# Mutating an antibody Fv against the flagellar chaperone FliS

The site on FliS, a flagellar secretion chaperone from Thermoanaerobacteraceae, poses a mixed chemical problem. Nonpolar helical surface lies beside a short stretch bearing two glutamates, so a binder has to cover hydrocarbon while finding partners for charges that are costly to remove from water.

Target sequence: MAKKDNLHDQYLQTAVATAPPGRLLLMLYDGVIGFLSRAVDALESRNYEEANRFIVRAQEIVSELISTLDMEYEIAQALHKLYDYFNRRLIEANVKKDSTPIHEVQGYLRELREIWAKAVVTVGAGAAPPPHAAGMEV

Starting antibody Fv: VH: EVQLQQSGPELVKPGASVKMSCKASGYFFLFYSLHWNKQSHGKSLEWIGYILPFGSDTGYNHKFKGKATLTVDKSSSTAYMDVRTLTSEDSAVYYCGRSSKNYIEYWGQGTTLTVSS VL: DVLMTQTPLSLPVSLGDQASISCRSSQTLLNSNGKNYLEWYLQKPGQSPKLLIYKVSNLASGVPDRFSGSGSGTDFTLKISRVEAEDLGVYYCFQTGHTPYTFGGGTKLEIK

Folding the sequences together gives this model.
């Protein structure tokens, strides 16, 4: 029953499980951005069930980002508020079936992703940059 | 190495404004708050406020609200403090300091401000 | 505003003495996360302050272990087991548990 068909899934799961913390942070950002792009496509096709699924998947990753925050860092409070804002805007997009809040959230995420990419280079991929250290250590 | 290089001494007349700088190096500027503190000659320190460059988020001691304005230039990794409507009571050494976990880990060398007729 | 009271204001010592500096806050510094937000700084003549101890008892990098901090709530103490010449200067406690953040008035550690 599809053992060969599952080989791709095994590689993806292994890549996530073995990713260095700094790389995992960037992969989470890429995941959110990707699911939101698919949600926009689903909304344009009026496939509201698929749009809901992709928005919910994006929100789950944003919640994971929140869980990685070390609240001892002053910046973590600012990021927590921003991630909460993202989730609220994504709920609005899903309820109204409106892509405008999704585009806004994606814009912020792309900016943040670039910032984190520079920070990961600075600290090395072996560690997540502050404040995203606590939940990335597996 | 973390360094905070502050601008040089200022001699100004009452009623003027001054803008002093704090140039940061050796760390990722966006992720660490910069705090400003005042020390009048022979006295203790007073906390003025902080700025977190990430979102330009600020917090002020109510005693300095409207008196001091904190800003950053992210491209030059430089923080600024503008102190307006100067009086002799504003004569002091002003320090910037870097914080990540609610305590100041590194201090600049200080900027001496003298307000004199 | 939280008032930080340091005692003594001046502490004359001989080199090699023990020294003890007290800091009392007008409100508890115990945060909801179970930590007290109290720091100690040393300012040597003509220099900017330098962090000695953060969150009551944690030594900052490069600070010798003859320094120790203790306390909780509203009462905090800095101790120096054997005073050395480089320890002379003004010691400040600083609280970040309540806005506005406030410094103590300072304790001058000086030679008898």
């Amino acid at each position: 029953m599809a053992k060969k068909d599952n080989l791709h899934d095994q590689y993806l799961q292994t890549a996530v499980a073995t990713a260095p913390p700094g790389r995992l942070l960037l992969m989470l950002y890429d995941g959110v951005i990707g699911f939101l792009s698919r949600a926009v496509d689903a909304l344009e096709s009026r496939n509201y069930e698929e749009a809901n699924r992709f928005i919910v998947r994006a929100q789950e990753i944003v919640s994971e980002l929140i869980s990685t925050l070390d609240m001892e860092y002053e910046i973590a409070q600012a990021l927590h508020k921003l991630y909460d804002y993202f989730n609220r805007r994504l709920i609005e997009a899903n309820v109204k079936k409106d892509s405008t809040p999704i585009h806004e959230v994606q814009g912020y995420l792309r900016e943040l992703r670039e910032i984190w990419a520079k920070a990961v280079v600075t600290v090395g991929a072996g560690a997540a940059p502050p404040p995203h250290a606590a939940g990335m250590e597996v | 190495e973390v360094q905070l290089q502050q601008s040089g001494p200022e001699l100004v007349k009452p009623g003027a404004s001054v803008k002093m700088s704090c140039k940061a190096s050796g760390y990722f500027f966006l992720f660490y708050s910069l705090h400003w503190n005042k020390q009048s000659h022979g006295k203790s320190l007073e906390w003025i406020g902080y700025i977190l460059p990430f979102g330009s988020d600020t917090g002020y001691n109510h005693k300095f609200k409207g008196k001091a304005t904190l800003t950053v230039d992210k491209s030059s990794s430089t923080a600024y403090m503008d102190v307006r409507t100067l009086t002799s009571e504003d004569s002091a050494v002003y320090y910037c300091g870097r914080s990540s976990k609610n305590y100041i880990e590194y201090w600049g060398q200080g900027t001496t401000l003298t307000v004199s007729s | 505003d939280v008032l930080m009271t340091q005692t003594p204001l001046s502490l004359p010592v001989s080199l090699g003495d023990q020294a003890s500096i007290s800091c009392r806050s007008s409100q508890t510094l115990l945060n909801s996360n179970g930590k007290n937000y109290l720091e100690w700084y040393l300012q040597k003549p003509g220099q900017s302050p330098k962090l000695l101890i953060y969150k009551v008892s944690n030594l900052a990098s490069g600070v010798p272990d003859r320094f120790s901090g203790s306390g909780s709530g509203t009462d905090f103490t800095l101790k120096i087991s054997r005073v050395e010449a480089e320890d002379l200067g003004v010691y400040y406690c600083f609280q970040t548990g309540h806005t506005p953040y406030t410094f103590g008035g300072g304790t001058k550690l000086e030679i008898k």

Every structure and binding outcome described here comes from computation rather than experiment. Binder residues carry H: or L: for the heavy or light chain and are numbered sequentially along each chain; unprefixed residues belong to FliS. Each variant is compared with the parent sequence, the best design up to that point.

In the starting model, H:Phe28, H:Leu30 and H:Phe31 of CDR-H1 and H:Leu52 and H:Phe54 of CDR-H2 cover the nonpolar surface around Ile75 and Ile115. H:Ser33 and CDR-H3 hydrogen-bond to Glu74, while L:Lys35 and L:Lys55 form salt bridges with Glu72.

## H:F28I + H:S100A

The predicted verdict on H:F28I + H:S100A is improved binding. H:Phe28 lies against Ile115, Lys118 and Ala119, whereas the smaller isoleucine rests on Ala119. In CDR-H3, H:Ala100 preserves the serine's packing on Tyr73 and its main-chain hydrogen bond with Glu74, so the hydroxyl appears dispensable. The contacts do not explain the gain, and neither mutation can be credited alone. Both enter the parent sequence.

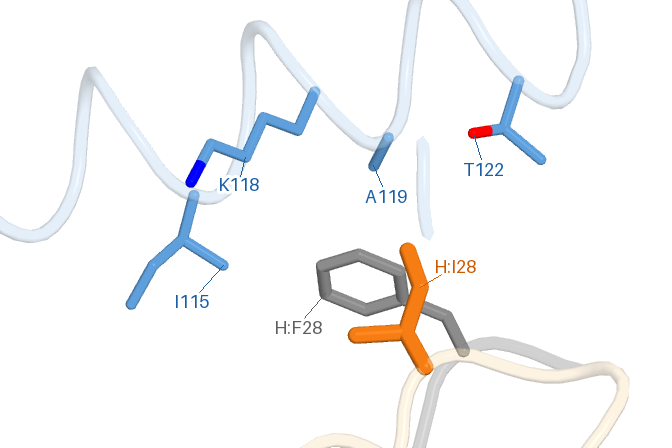
Close-up of H:F28I with Ile115, Lys118, Ala119 and Thr122, showing the old side chain in gray, the new one in orange and target residues in blue. In every panel, a dashed line is a polar contact in that particular model; a bond that most other predictions lack is treated as absent in the text.

## H:Y32F + H:S33N + H:N102G

Predicted affinity with H:Y32F + H:S33N + H:N102G improves on the parent sequence. H:Tyr32 only grazes Pro130, but phenylalanine settles against Ala127, Ala128 and Pro129. H:Asn33 keeps the hydrogen bond to Glu74 and also packs against it. H:Gly102 gives up side-chain packing on Glu74 but retains its backbone bond.

H:Ala100 gains a further backbone bond to Glu74, while H:Phe31 loses contact with Ala119. A better fit around the glutamate may underlie the gain, although the mutations are not separated. All three are carried forward.

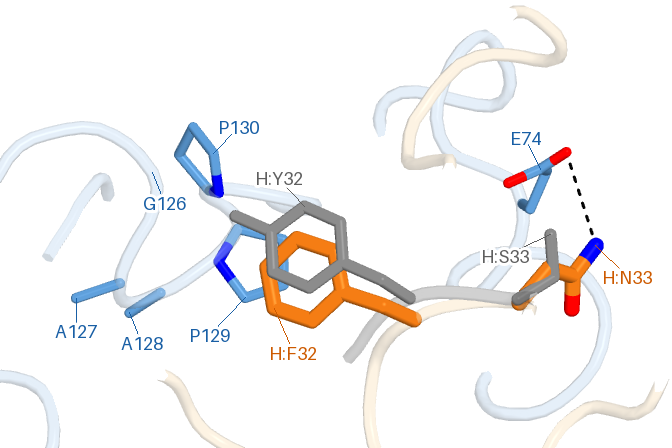
Close-up of H:Y32F + H:S33N with Glu74 and Gly126 through Pro130.

## H:F54I + H:S56G

With H:F54I + H:S56G, modelled binding gets much worse. H:Phe54 spans Ile75, Ala78, Leu79, Leu82 and Leu112, whereas the isoleucine merely brushes Ile75, and the pose shifts. Position 56 makes no lasting contact as either serine or glycine. Lost nonpolar coverage is a likely cost in this variant, and the parent sequence is retained.

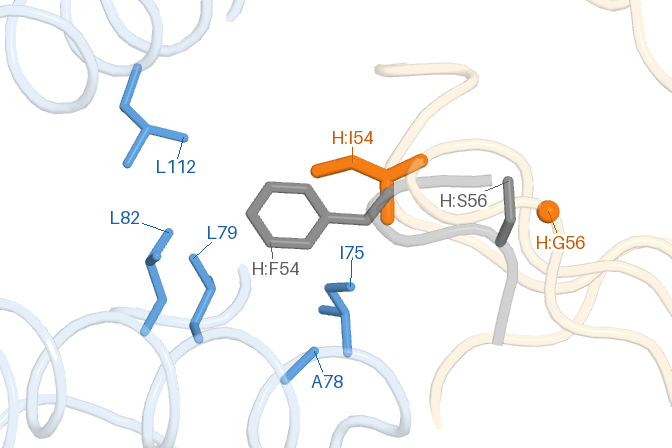
Close-up of H:F54I + H:S56G with Ile75, Ala78, Leu79, Leu82 and Leu112.

## H:S99P + H:Y106E + L:K35L

Mutated by H:S99P + H:Y106E + L:K35L, the Fv is expected to bind far less strongly. In the parent sequence, H:Ser99 hydrogen-bonds to Glu74, L:Lys35 pairs with Glu72, and H:Tyr106 lightly touches Ala125 and Gly126. Proline cannot donate a hydrogen bond and leucine carries no charge, so both glutamates would lose a partner. No reliable complex is obtained to check this inference, and the variant is dropped.

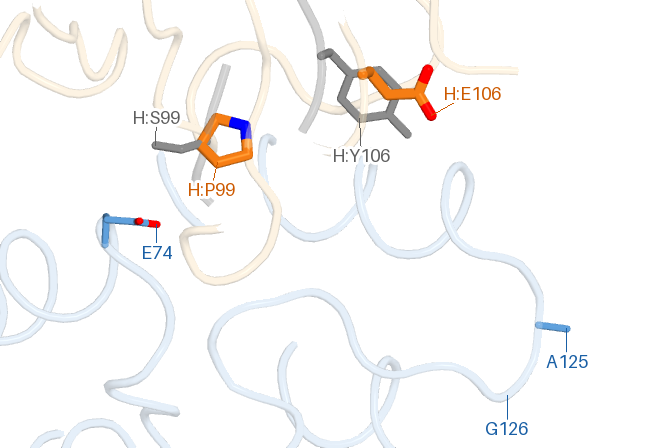
Close-up of H:S99P + H:Y106E, laid onto the parent's pose or shown at its site, with Glu74, Ala125 and Gly126.

## H:L30F + H:F54S

The H:L30F + H:F54S variant is judged far worse than the parent sequence in predicted binding. H:Phe30 extends the leucine's contact with Ile115 to Ile75 and Leu112, but small, polar H:Ser54 leaves the surface that phenylalanine covered.

The pose shifts, and H:Phe31 trades Ile75 for Ala119, Pro130 and Pro131. H:Asn33 and H:Ala100 each lose a hydrogen bond to Glu74, which suggests that changes on the nonpolar side can disturb the polar side. Neither mutation is kept.

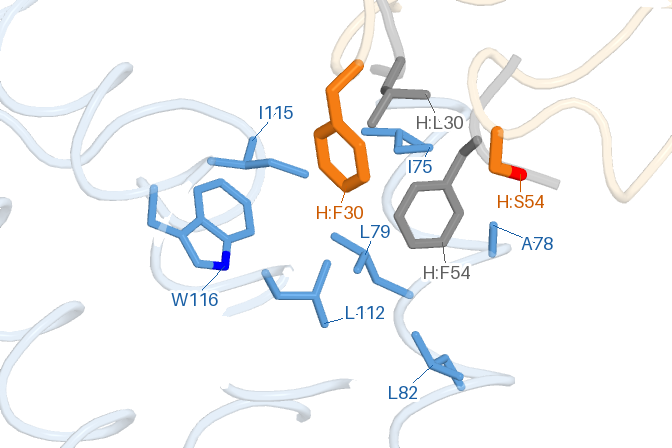
Close-up of H:L30F + H:F54S with Ile75, Ala78, Leu79, Leu82, Leu112, Ile115 and Trp116.

## H:F54I + H:G55L

On assessment, H:F54I + H:G55L outperforms the parent sequence in predicted binding. The pose shifts, and H:Ile54 now packs against Ile75, Leu112, Ile115 and Trp116. H:Leu55 covers Ala78, previously reached by H:Phe54, from a position where glycine made no steady contact. H:Phe31 regains Ala119.

The same isoleucine fared badly alongside H:S56G, so its value appears to depend on its neighbours. Two aliphatic side chains plausibly share the work of one aromatic ring here. Both mutations join the parent sequence.

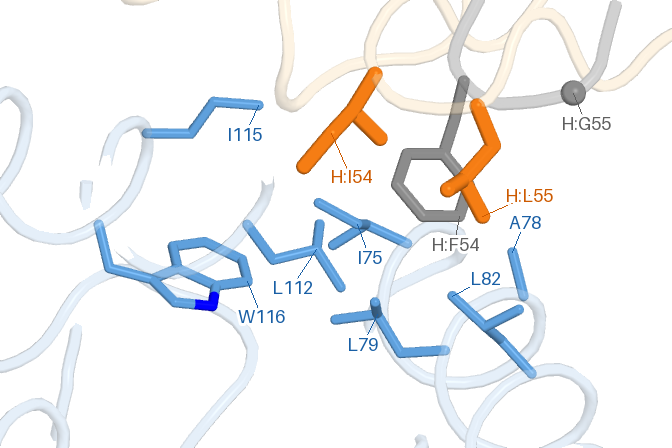
Close-up of H:F54I + H:G55L with Ile75, Ala78, Leu79, Leu82, Leu112, Ile115 and Trp116.

## H:L34M + H:S56G

The computed verdict on H:L34M + H:S56G is steady binding. Neither position holds a contact with FliS before or after mutation. H:S56G is tolerated here, which argues against it being the sole cause of the earlier loss with H:F54I. The parent sequence stands.

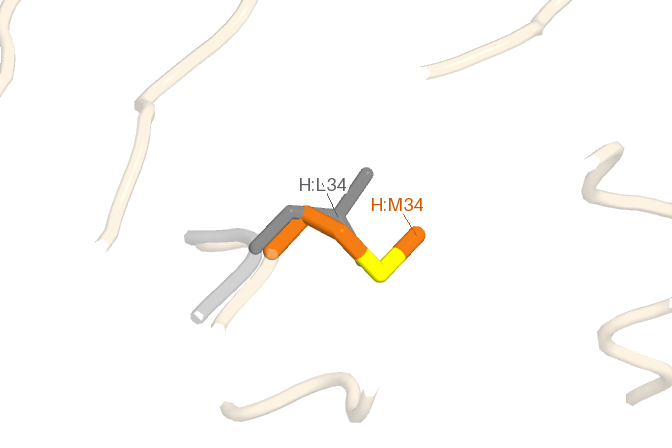
Close-up of H:L34M, with no target residue near enough to draw.

## H:S56G + L:N31D + L:V56A

Predicted affinity with H:S56G + L:N31D + L:V56A shows no real departure from the parent sequence. None of these positions engages the target in either form, so the added negative charge in CDR-L1 probably lies too far from the glutamates to matter. The mutations are not adopted.

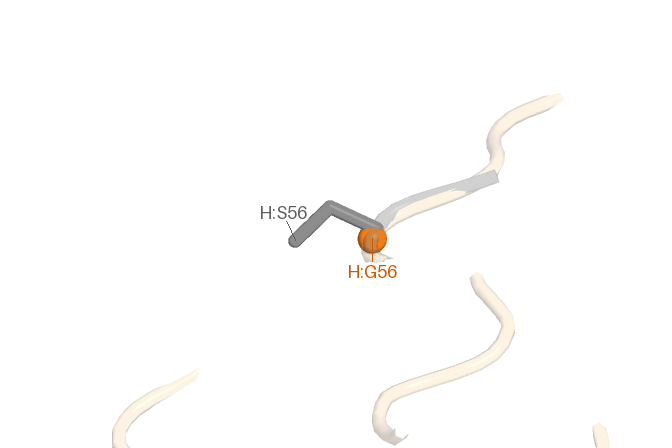
Close-up of H:S56G, with no target residue in drawing range.

## H:L34M + L:V56A

With H:L34M + L:V56A, modelled binding stays about where it was. Both mutations exchange one nonpolar side chain for another at positions that do not engage FliS, and the parent sequence is unchanged.

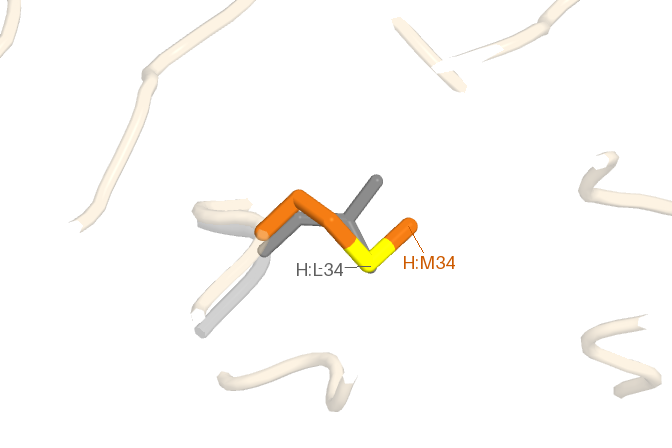
Close-up of H:L34M, with no target residue close enough to show.

## H:L34M + L:G97L

Carrying H:L34M + L:G97L, the Fv is expected to bind about as strongly as the parent sequence. Leucine adds bulk to CDR-L3 but, like H:Met34, finds no target partner. Unlike the same substitution at H:Gly55, it covers no new FliS surface. Neither mutation is kept.

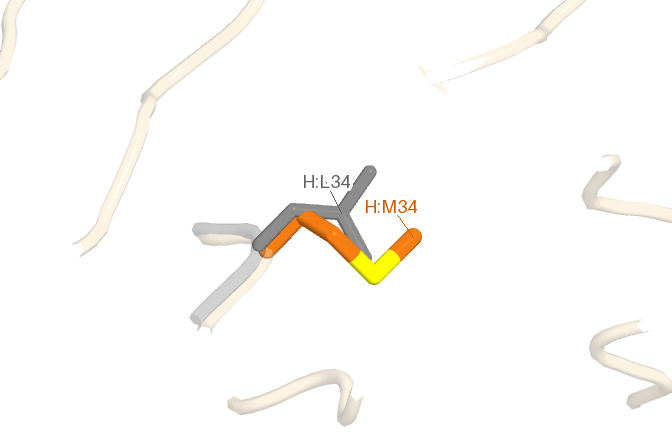
Close-up of H:L34M, with no target residue near enough to appear.

## H:N33Y + H:S99Y

The H:N33Y + H:S99Y variant is judged far worse in predicted binding. H:Asn33 and H:Ser99 both hydrogen-bond to Glu74 in the parent sequence. Tyrosine can also donate a hydrogen bond, but its hydroxyl sits at the end of a large ring, and two such rings probably crowd the glutamate. No dependable pose emerges, and the variant is discarded.

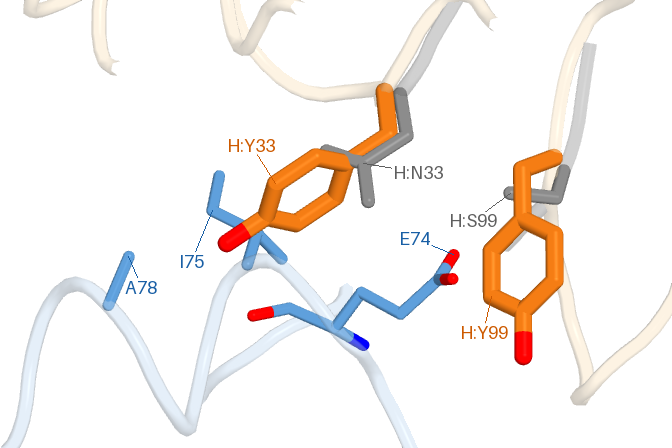
Close-up of H:N33Y + H:S99Y, laid onto the parent's pose, with Glu74, Ile75 and Ala78.

## H:I54L + H:A100R + L:N31D

On assessment, H:I54L + H:A100R + L:N31D falls far below the parent sequence in predicted binding. H:Leu54 keeps Ile75, Leu112 and Ile115 but loses Trp116. H:Arg100 retains the alanine's contacts with Tyr73 and Glu74 and adds a salt bridge to Glu137, while H:Ile28 picks up Val138. L:Asp31 again makes no contact.

These modest changes do not account for so large a decline. The altered branching at position 54 or the bulk at position 100 may contribute, and the new salt bridge does not rescue the variant. The parent sequence is retained.

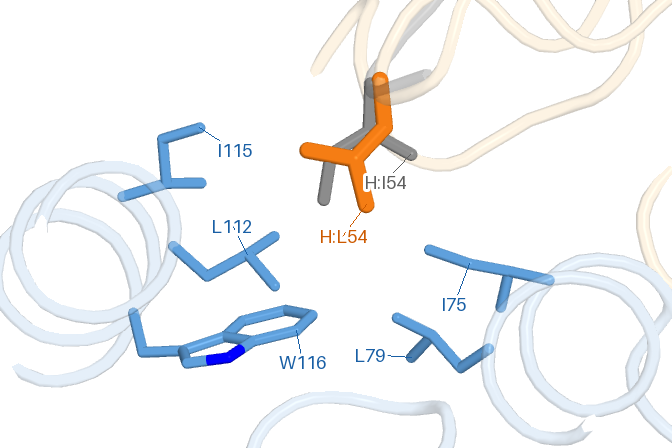
Close-up of H:I54L with Ile75, Leu79, Leu112, Ile115 and Trp116.

## H:L34M + L:Y37W + L:G97L

The predicted verdict on H:L34M + L:Y37W + L:G97L is essentially unchanged binding. The larger ring at L:Trp37 engages FliS no more than the tyrosine does, and the other two positions remain out of contact. None is carried forward.

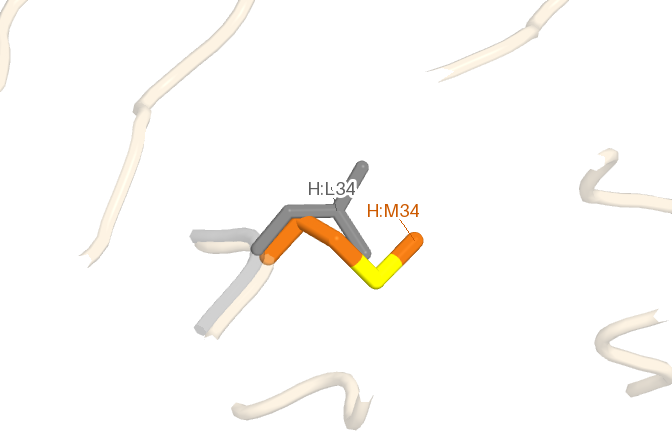
Close-up of H:L34M, with no target residue within drawing distance.

## H:N33E + H:A100V + H:K101R

Predicted affinity with H:N33E + H:A100V + H:K101R declines sharply. In the parent sequence, H:Asn33 and the H:Ala100 backbone bond to Glu74, while H:Lys101 pairs with Glu72 and rests on Tyr73. A glutamate at position 33 would likely repel Glu74, and branched valine may distort the neighbouring backbone bonds. Arginine preserves the positive charge, but its effect cannot be separated. The variant yields no trustworthy pose and is dropped.

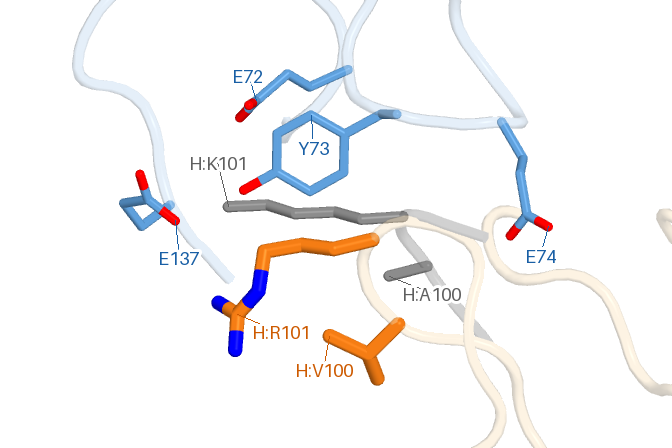
Close-up of H:A100V + H:K101R, laid onto the parent's pose, with Glu72, Tyr73, Glu74 and Glu137.

## H:A100V + H:K101N

With H:A100V + H:K101N, modelled binding gets much worse. Asparagine is shorter than lysine and uncharged, so it cannot maintain the salt bridge to Glu72. Valine again adds bulk where the backbone meets Glu74. Every variant enlarging H:Ala100 has fared badly, though always alongside other mutations. The complex cannot be placed with confidence, and the parent sequence stands.

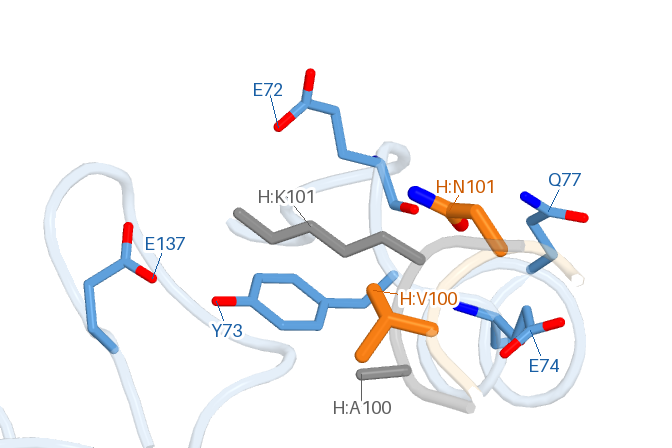
Close-up of H:A100V + H:K101N, laid onto the parent's pose, with Glu72, Tyr73, Glu74, Gln77 and Glu137.

## H:F32L + H:I54P

Mutated by H:F32L + H:I54P, the Fv is expected to bind far more weakly. H:Phe32 no longer has a steady target contact in this parent sequence, although it may support its loop. H:Ile54 sits against Ile75, Leu112, Ile115 and Trp116, and proline would shorten that reach while constraining CDR-H2. Without a reliable pose this remains conjecture, and neither mutation is kept.

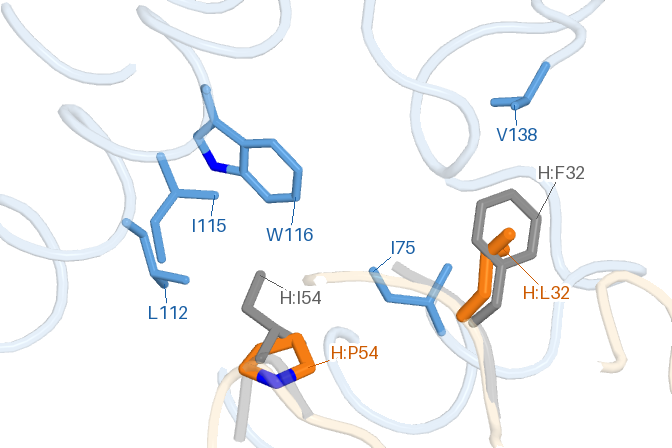
Close-up of H:F32L + H:I54P, laid onto the parent's pose, with Ile75, Leu112, Ile115, Trp116 and Val138.

## H:L30R + H:S99N

The H:L30R + H:S99N variant is judged far worse in predicted binding. Arginine brings a charge to the position where H:Leu30 packs on nonpolar Ile115. Asparagine remains a hydrogen-bond donor but is larger than H:Ser99 and may fit poorly beside Glu74. No convincing complex forms in the model, and the parent sequence is retained.

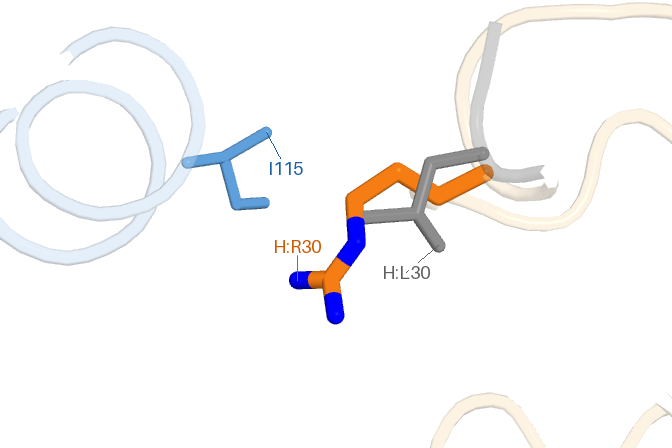
Close-up of H:L30R, laid onto the parent's pose, with Ile115.

## The final design and what FliS wants

The best design carries H:F28I + H:Y32F + H:S33N + H:F54I + H:G55L + H:S100A + H:N102G, with the light chain unchanged. It is predicted to bind far better than the starting Fv, through a confidently modelled interface.

Final sequence: VH: EVQLQQSGPELVKPGASVKMSCKASGYIFLFFNLHWNKQSHGKSLEWIGYILPILSDTGYNHKFKGKATLTVDKSSSTAYMDVRTLTSEDSAVYYCGRSAKGYIEYWGQGTTLTVSS VL: DVLMTQTPLSLPVSLGDQASISCRSSQTLLNSNGKNYLEWYLQKPGQSPKLLIYKVSNLASGVPDRFSGSGSGTDFTLKISRVEAEDLGVYYCFQTGHTPYTFGGGTKLEIK

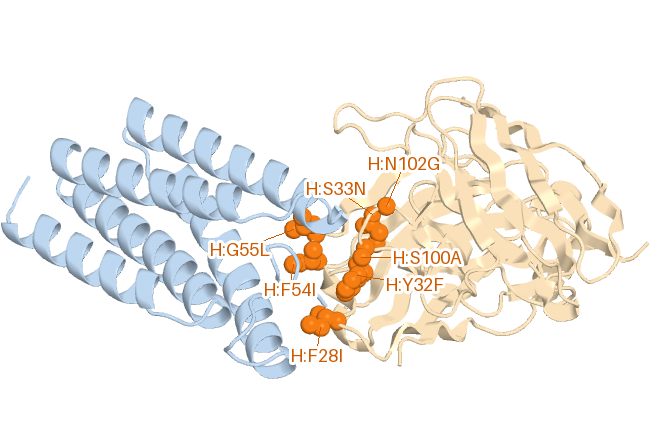
The whole final complex, with FliS in pale blue, the binder in pale orange and side chains that differ from the start as orange spheres.

On the helical surface, the predictions favor well-fitted nonpolar side chains. H:Ile28 covers Ala119 and Thr122, H:Leu30 meets Ile115, H:Leu52 meets Ile75, and H:Phe31 spans Ile75, Ile115, Trp116, Ala119, Pro129 and Pro130. H:Ile54 reaches Ile75, Leu112, Ile115 and Trp116, and is favored when paired with H:Leu55 on Ala78.

On the acidic stretch, the predictions favor compact, neutral donors for Glu74: H:Asn33, H:Ser99 and the backbone of a small residue such as H:Ala100. Glu72 is met by the positive charges of H:Lys101, L:Lys35 and L:Lys55.

The predictions disfavor variants that crowd Glu74, place an acid beside it, remove a lysine from Glu72, put a charge against Ile115 or give up nonpolar coverage around position 54. Each of these was tested with other mutations, so individual blame is uncertain. Mutations confined to positions that do not reach FliS leave predicted binding about the same.